# Reading a nanobody interface on a plasmid stabilization protein

The target is a plasmid stabilization protein from Anaerolineae, possibly one domain of it. The binder, a nanobody, covers a surface made of two kinds of structure. One is an edge strand, N5 to V8, which offers its backbone as well as its side chains. The other is a pair of helices carrying many positive charges: K10, K14 and R17 on one side, K29 and R32 on the other, with W28 as a greasy patch and E35 as an isolated negative charge.

Target sequence: MGYYNIEVDKEVCKDIRRLPGSIRQRVWKAIRSLENNITPHNSKELDTEKAGIQLDADSKLYRIRIGVWRIIYFVEEDYQQVSVLGVRKRPPYQYDDLKKLFDRIQ

Starting nanobody sequence: EVQLVESGGGLVQPGGSLRLSCAASDYISDFISVGWYRQAPGKGREFVAAILIDGDKRYADSVKGRFTISRDNSKNTVYLQMNSLRAEDTAVYYCAASYSINGPPDYWGQGTQVTVSS

Backbone model:
Amino acid sequence: MGYYNIEVDKEVCKDIRRLPGSIRQRVWKAIRSLENNITPHNSKELDTEKAGIQLDADSKLYRIRIGVWRIIYFVEEDYQQVSVLGVRKRPPYQYDDLKKLFDRIQ
Amino acid sequence: EVQLVESGGGLVQPGGSLRLSCAASDYISDFISVGWYRQAPGKGREFVAAILIDGDKRYADSVKGRFTISRDNSKNTVYLQMNSLRAEDTAVYYCAASYSINGPPDYWGQGTQVTVSS
Repeated sequence: MGYYNIEVDKEVCKDIRRLPGSIRQRVWKAIRSLENNITPHNSKELDTEKAGIQLDADSKLYRIRIGVWRIIYFVEEDYQQVSVLGVRKRPPYQYDDLKKLFDRIQ
Repeated sequence: EVQLVESGGGLVQPGGSLRLSCAASDYISDFISVGWYRQAPGKGREFVAAILIDGDKRYADSVKGRFTISRDNSKNTVYLQMNSLRAEDTAVYYCAASYSINGPPDYWGQGTQVTVSS
């Protein structure tokens, strides 16, 4: 497998910049590491059916846990593409929030 | 609108040094990477160096050990220190800013010419 292409939406980049400094650095490091491993040990696949998100068979929605923060990202394996959709503090994800994040990149 | 303006190009002898600057009209900290590409006549643009938002630095193999990228957030500027220059380094050097790692840049500067003459 080659390296993945990692895209981070302009507004997500701004949101990450506003995070506390040590968390911001950890978030960027985690995002950068997705180049080589799209499912690190602290990742979890998200239930797109409950969110009303229709995906191709080779595409999946994940989150990475960093303390109270979660990085939400979408992987298209056929294109070797990762899209970072957002960073959320730990309350449970609302399914409409996940759909809104996903719809912004479509 | 983001504008990137390069400066510091010129004519230099082999083995010499130049320092390129890229000044941005907006916060460089809003991009995942800011870096440099170059294009020799009749060739495509090739990656030279980038500094990622977390401070990580990446270099093309052809320039490792000779070129150093750095960033000054207070001046909103990225630098490329080019040492031990060779004729094959002759090119137009472009500053580029990106919202991606390994993807194409989103913004380009106008370029600055670097000529290494033997």

Residues are numbered sequentially along each chain shown, not by an antibody scheme. The structures and the binding effects described here are all computed; plausible as they are, none has been measured.

In the starting model, the first two binding loops (CDR1 and CDR2) faced the helices, with D30, D54 and D56 paired to arginines. The third, CDR3, ran along the strand. Each step below was compared with the parent sequence, the best design so far, and a replacement was carried forward only if the prediction improved.

## Step 1: R58N/G103K

R58, in CDR2, formed a salt bridge with the target's E35 but sat near the like-charged R32. G103, in CDR3, made a backbone hydrogen bond to N5. The double mutant was predicted to bind far worse, and the parent sequence stayed. Neither new side chain was placed reliably. Losing the R58 charge opposite E35 may have hurt, but the two replacements cannot be separated.

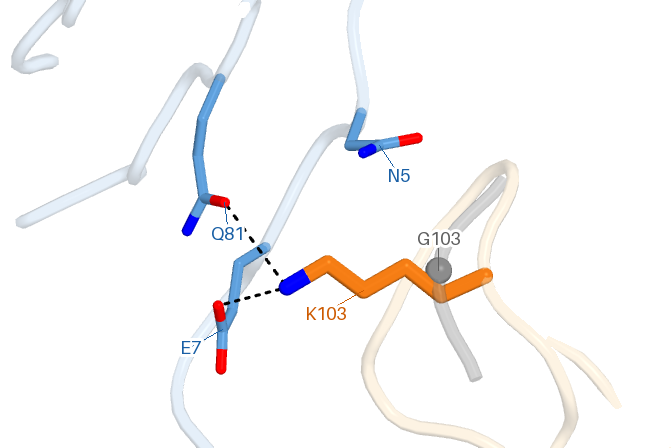
G103K near target residues N5, E7 and Q81, with the old side chain in gray, the new one in orange and the target's residues in blue. Each close-up shows one of several predicted models, with close polar atoms joined by dashes; the text follows the consensus of the predictions, so the two can differ.

## Step 2: I101L

I101, in CDR3, paired backbone to backbone with I6 on the strand, while its side chain touched I6, R32 and E35. With leucine, predicted affinity was about the same, so isoleucine was kept. L101 held the backbone pairing and the contacts with I6 and E35, but not R32. The two side chains are similar in size and greasiness, which probably explains the small effect.

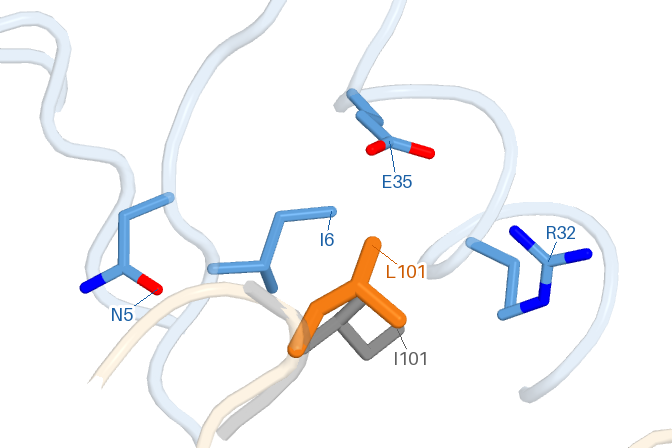
I101L beside target residues N5, I6, R32 and E35.

## Step 3: S100K

S100, in CDR3, rested against E7 of the strand. Lysine here was strongly disfavored by the calculation, and serine stayed. The new side chain had no dependable position in the model. Opposite charges should attract, so the nearby E7 does not explain the result; the length of lysine may be part of it.

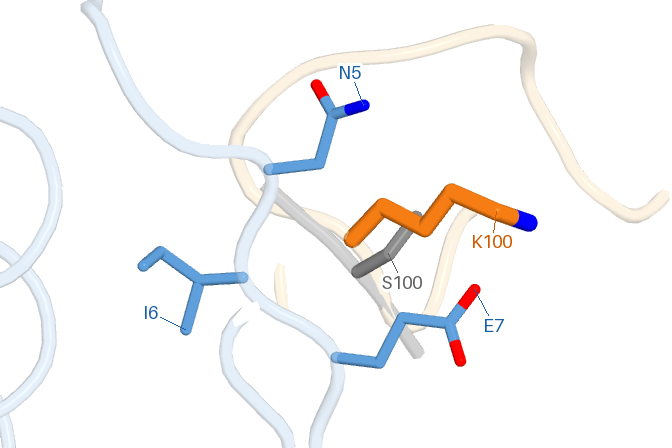
S100K near target residues N5, I6 and E7.

## Step 4: I32G/S100D

I32, in CDR1, filled a greasy spot against V8, C13 and W28, and S100 touched E7. Predicted affinity dropped sharply for the pair, which was not carried forward. The model gave no trustworthy placement for either residue. Glycine removes the whole nonpolar side chain, and aspartate brings a negative charge towards E7. Either could plausibly do harm, and this step cannot say which did.

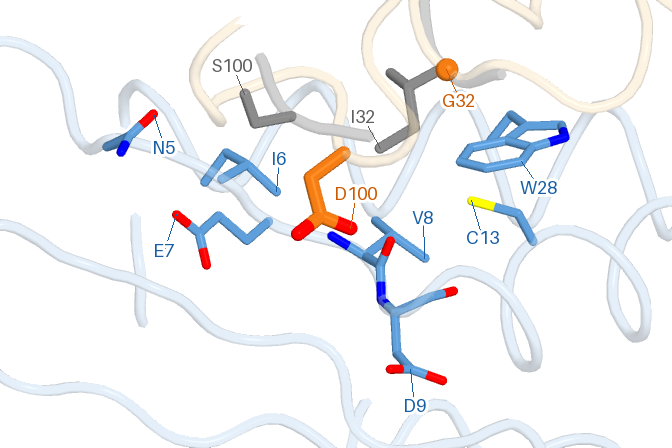
I32G/S100D laid onto the earlier design's pose, with target residues N5, I6, E7, V8, D9, C13 and W28.

## Step 5: S100E

The same serine was next replaced by glutamate. Predicted affinity was essentially unchanged, and the parent sequence stayed. E100 gained a hydrogen bond to N5 and touched both N5 and E7, though its charge lay close to the like charge of E7. The gain and the repulsion may roughly have cancelled.

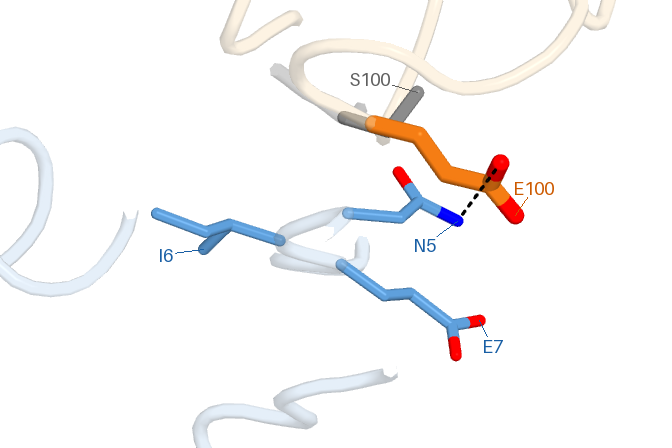
S100E near target residues N5, I6 and E7.

## Step 6: D54E/Y99L

D54, in CDR2, formed a salt bridge with R32 and touched W28. Y99, in CDR3, paired backbone to backbone with V8 and covered K10. Together, the replacements were predicted to bind worse, so neither was kept. E54 retained the salt bridge but lost W28; L99 retained both of its contacts. Leucine lacks tyrosine's aromatic ring and hydroxyl, a possible cost, but the pair leaves the blame unassigned.

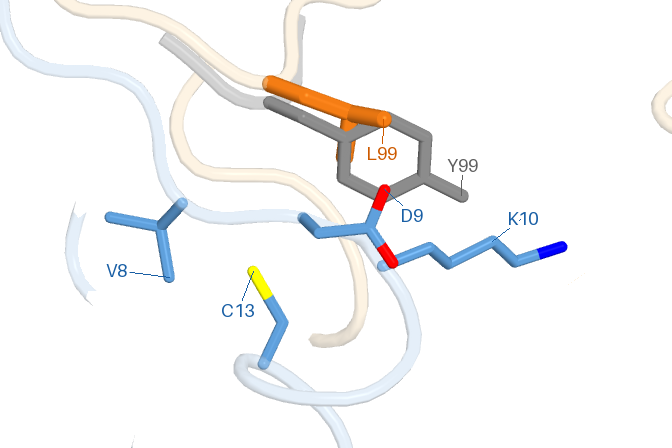
Y99L near target residues V8, D9, K10 and C13.

## Step 7: S29D/L52F

S29, in CDR1, made only marginal contact with R17, and L52, in CDR2, lay against R32. This pair was predicted to bind better and became the new parent sequence. D29 now touched R17, as did its neighbors Y27 and D30, while F52 stayed against R32. A negative charge near R17 and a flat aromatic ring beside R32 both make chemical sense, though their shares of the gain are unknown.

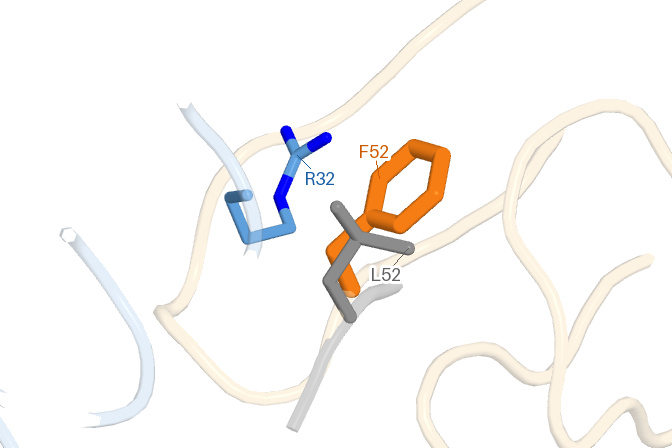
L52F beside target residue R32.

## Step 8: I32F

In the new parent sequence, I32 touched V8 and W28. Phenylalanine in its place was heavily disfavored by the calculation, and isoleucine remained. F32 had no reliable placement. A likely reason is size: the ring is also nonpolar, but bulkier than the side chain it replaced.

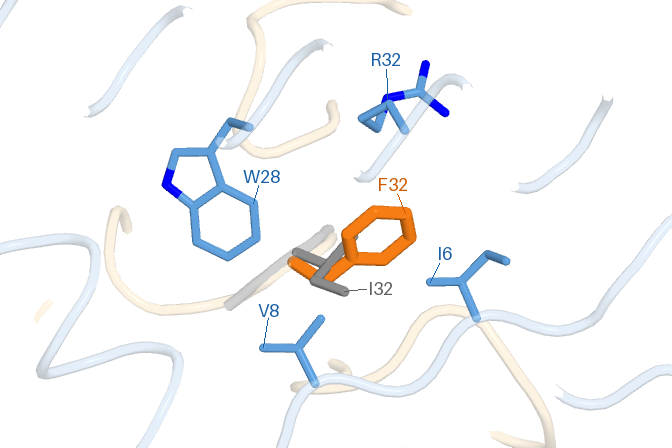
I32F laid onto the earlier design's pose, with target residues I6, V8, W28 and R32.

## Step 9: I53F

I53, in CDR2, sat on W28. With phenylalanine, predicted affinity was far lower, and the replacement was dropped. Yet F53 touched more of the target: R17, R24 and W28. Elsewhere, Y27 lost R17, D54 lost its packing against R32, and I101 lost E35. The larger ring may have disturbed its neighbors, a cost that its own contacts would not show.

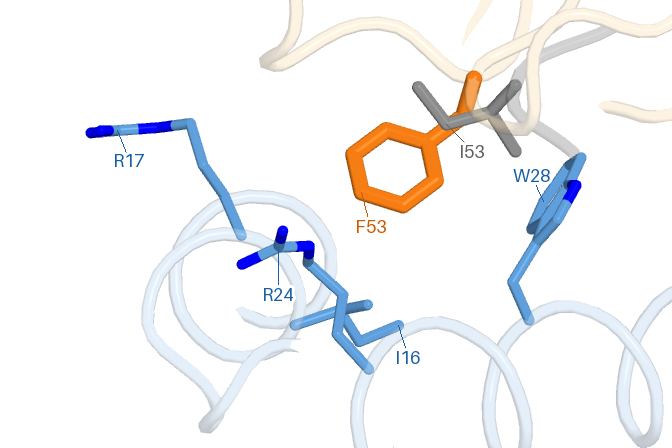
I53F near target residues I16, R17, R24 and W28.

## Step 10: F52V/S100D

F52 lay against R32, and S100 against E7. The double mutant was predicted to bind far worse, leaving the parent sequence in place. Neither new residue was positioned with confidence. Valine is smaller and has no ring to lay against R32, while aspartate again brings negative charge towards E7. The two effects remain tangled.

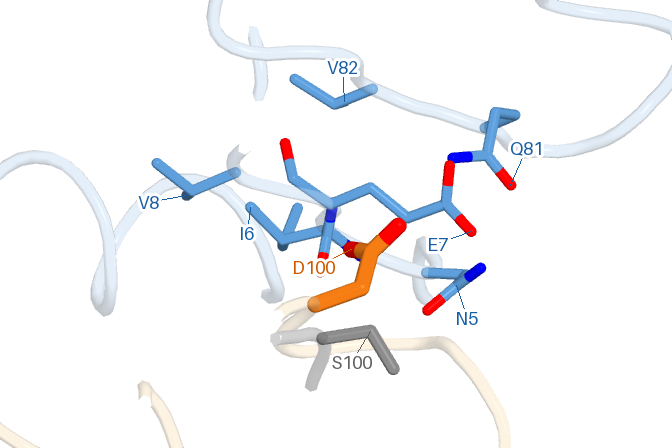
S100D laid onto the earlier design's pose, with target residues N5, I6, E7, V8, Q81 and V82.

## Step 11: D30W/F52E

D30, in CDR1, formed a salt bridge with R17 and touched K14; F52 touched R32. Predicted affinity decreased greatly, and both original residues were retained. The model could not place either newcomer dependably. Tryptophan gives up the negative charge facing R17 and K14, a plausible loss. Glutamate near R32 looks reasonable on charge alone, so its part is unclear.

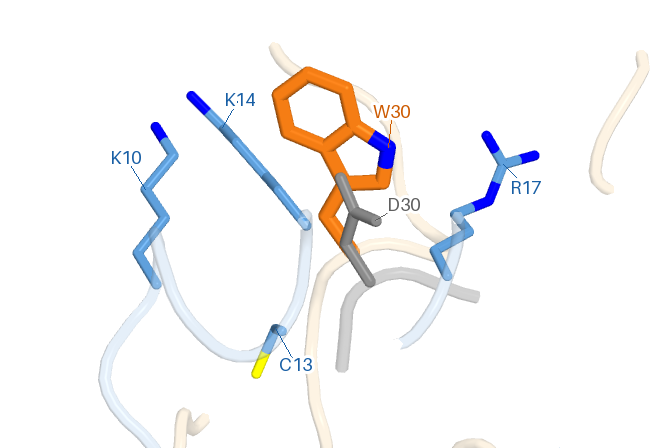
D30W near target residues K10, C13, K14 and R17.

## Step 12: D54E

D54, paired with R32, was replaced on its own. The calculation found no real difference, and aspartate stayed. E54 kept the salt bridge, added contact with K29 and made a backbone hydrogen bond to Q25. Both side chains carry the same charge, which probably matters more here than the extra length.

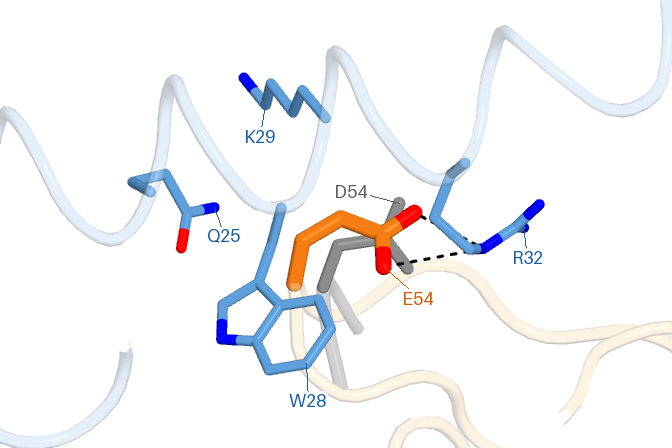
D54E near target residues Q25, W28, K29 and R32.

## Step 13: N102Y

N102, in CDR3, used its side chain to hydrogen-bond to the backbone of Y4, and also bonded to E35. Tyrosine left predicted affinity roughly level, so asparagine was kept. Y102 still bonded to E35, spread over Y3, Y4 and N5, and made a backbone hydrogen bond to N5. The added contact may only have offset the lost bond to Y4.

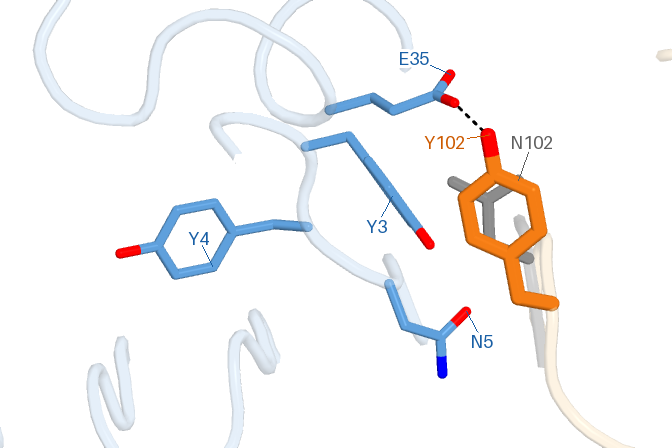
N102Y near target residues Y3, Y4, N5 and E35.

## Step 14: D29E

D29 touched R17. Glutamate in its place gave much the same predicted affinity, and the parent sequence stood. E29 only grazed R17. Since the negative charge was preserved, a small effect is unsurprising.

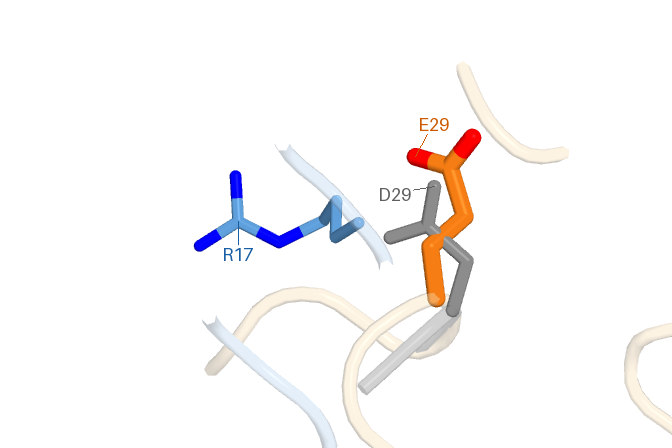
D29E beside target residue R17.

## Step 15: G103Y

G103 had no side chain to offer, only its backbone hydrogen bond to N5. Tyrosine here was disfavored by the calculation, and glycine stayed. Y103 touched N5 and E7 and hydrogen-bonded to Q81, so the contacts do not explain the result. Its bulk may have carried a cost they do not reveal.

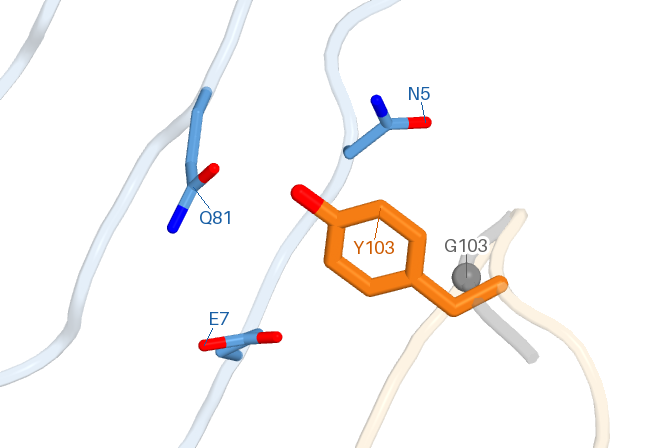
G103Y near target residues N5, E7 and Q81.

## Step 16: G103L

The same glycine was then replaced by leucine. Predicted affinity increased, and G103L joined the parent sequence. L103 lay against N5 and E7, and I32 gained contact with R32. Leucine may suit the spot by adding nonpolar cover with less bulk than tyrosine.

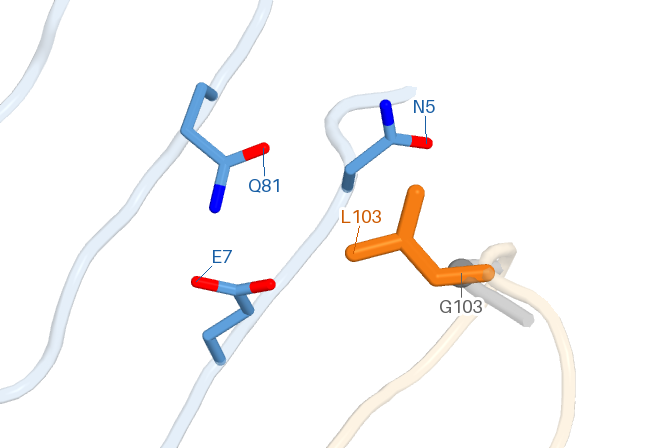
G103L near target residues N5, E7 and Q81.

## Step 17: I101T

I101 paired with the backbone of I6 and touched I6, R32 and E35. Threonine was predicted to bind better and was carried forward. T101 kept the backbone pairing, and its side chain added a hydrogen bond to the backbone of I6; its own backbone also bonded to N5. N102 lost its bond to E35, and L103 its contact with E7. The likely advantage is the hydroxyl, which neither isoleucine nor leucine has.

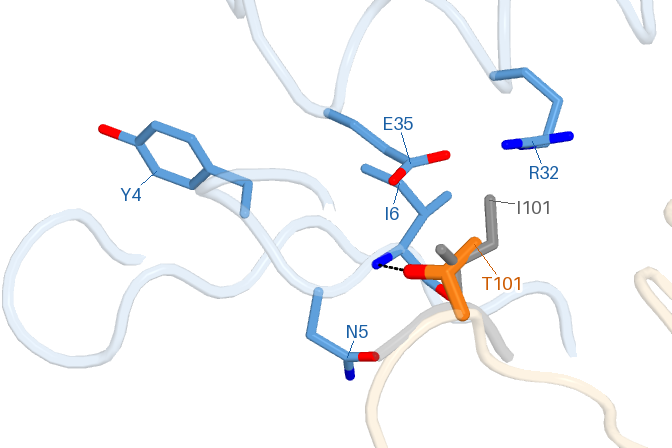
I101T near target residues Y4, N5, I6, R32 and E35.

## The best design

The overall best is the product of step 17, carrying S29D, L52F, G103L and I101T. It is predicted to bind far better than the starting nanobody.

Final nanobody sequence: EVQLVESGGGLVQPGGSLRLSCAASDYIDDFISVGWYRQAPGKGREFVAAIFIDGDKRYADSVKGRFTISRDNSKNTVYLQMNSLRAEDTAVYYCAASYSTNLPPDYWGQGTQVTVSS

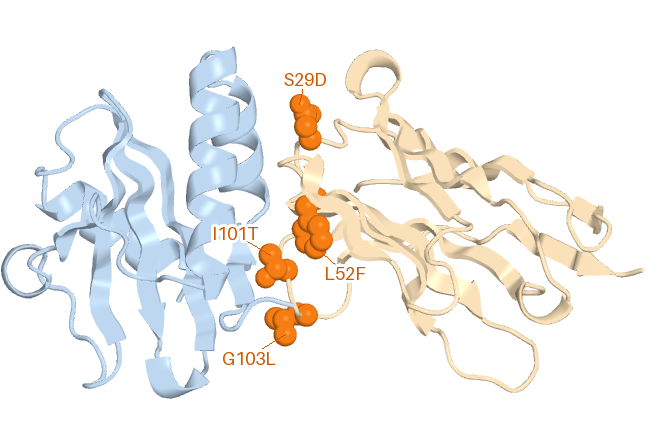
The whole final complex, with the target in pale blue, the binder in pale orange and the side chains that differ from the start as orange spheres.

## What this target wants from a binder

The predictions favor negative charge against the arginine-rich helices. D30 faces R17 and K14, while D54 and D56 pair with R32. Glutamate served about as well as aspartate at 54 and 29. Replacing D30 with tryptophan came with a large predicted loss, though F52E was made alongside it.

Between those charges, the nonpolar contacts look sensitive to size. I32 and I53 sit on or near W28, and phenylalanine was strongly disfavored at each. At 52, phenylalanine against R32 was part of a favorable pair, whereas valine and glutamate appeared only in unfavorable ones.

Along the strand, CDR3 should keep its backbone pairing with I6 and V8. Position 101 favors a small side chain that can also hydrogen-bond, as threonine does. Position 103 favors leucine over glycine, and tyrosine was worse than glycine; lysine failed there only in company with R58N. Y99 is best left alone, with the caution that its leucine variant was never tested by itself. N102 tolerates tyrosine.

Position 100, beside E7, is best kept as serine. Glutamate was tolerated, lysine was strongly disfavored, and aspartate fared badly in both of its pairings. Charge alone does not account for that pattern, so a charged residue there is a risk rather than an easy gain.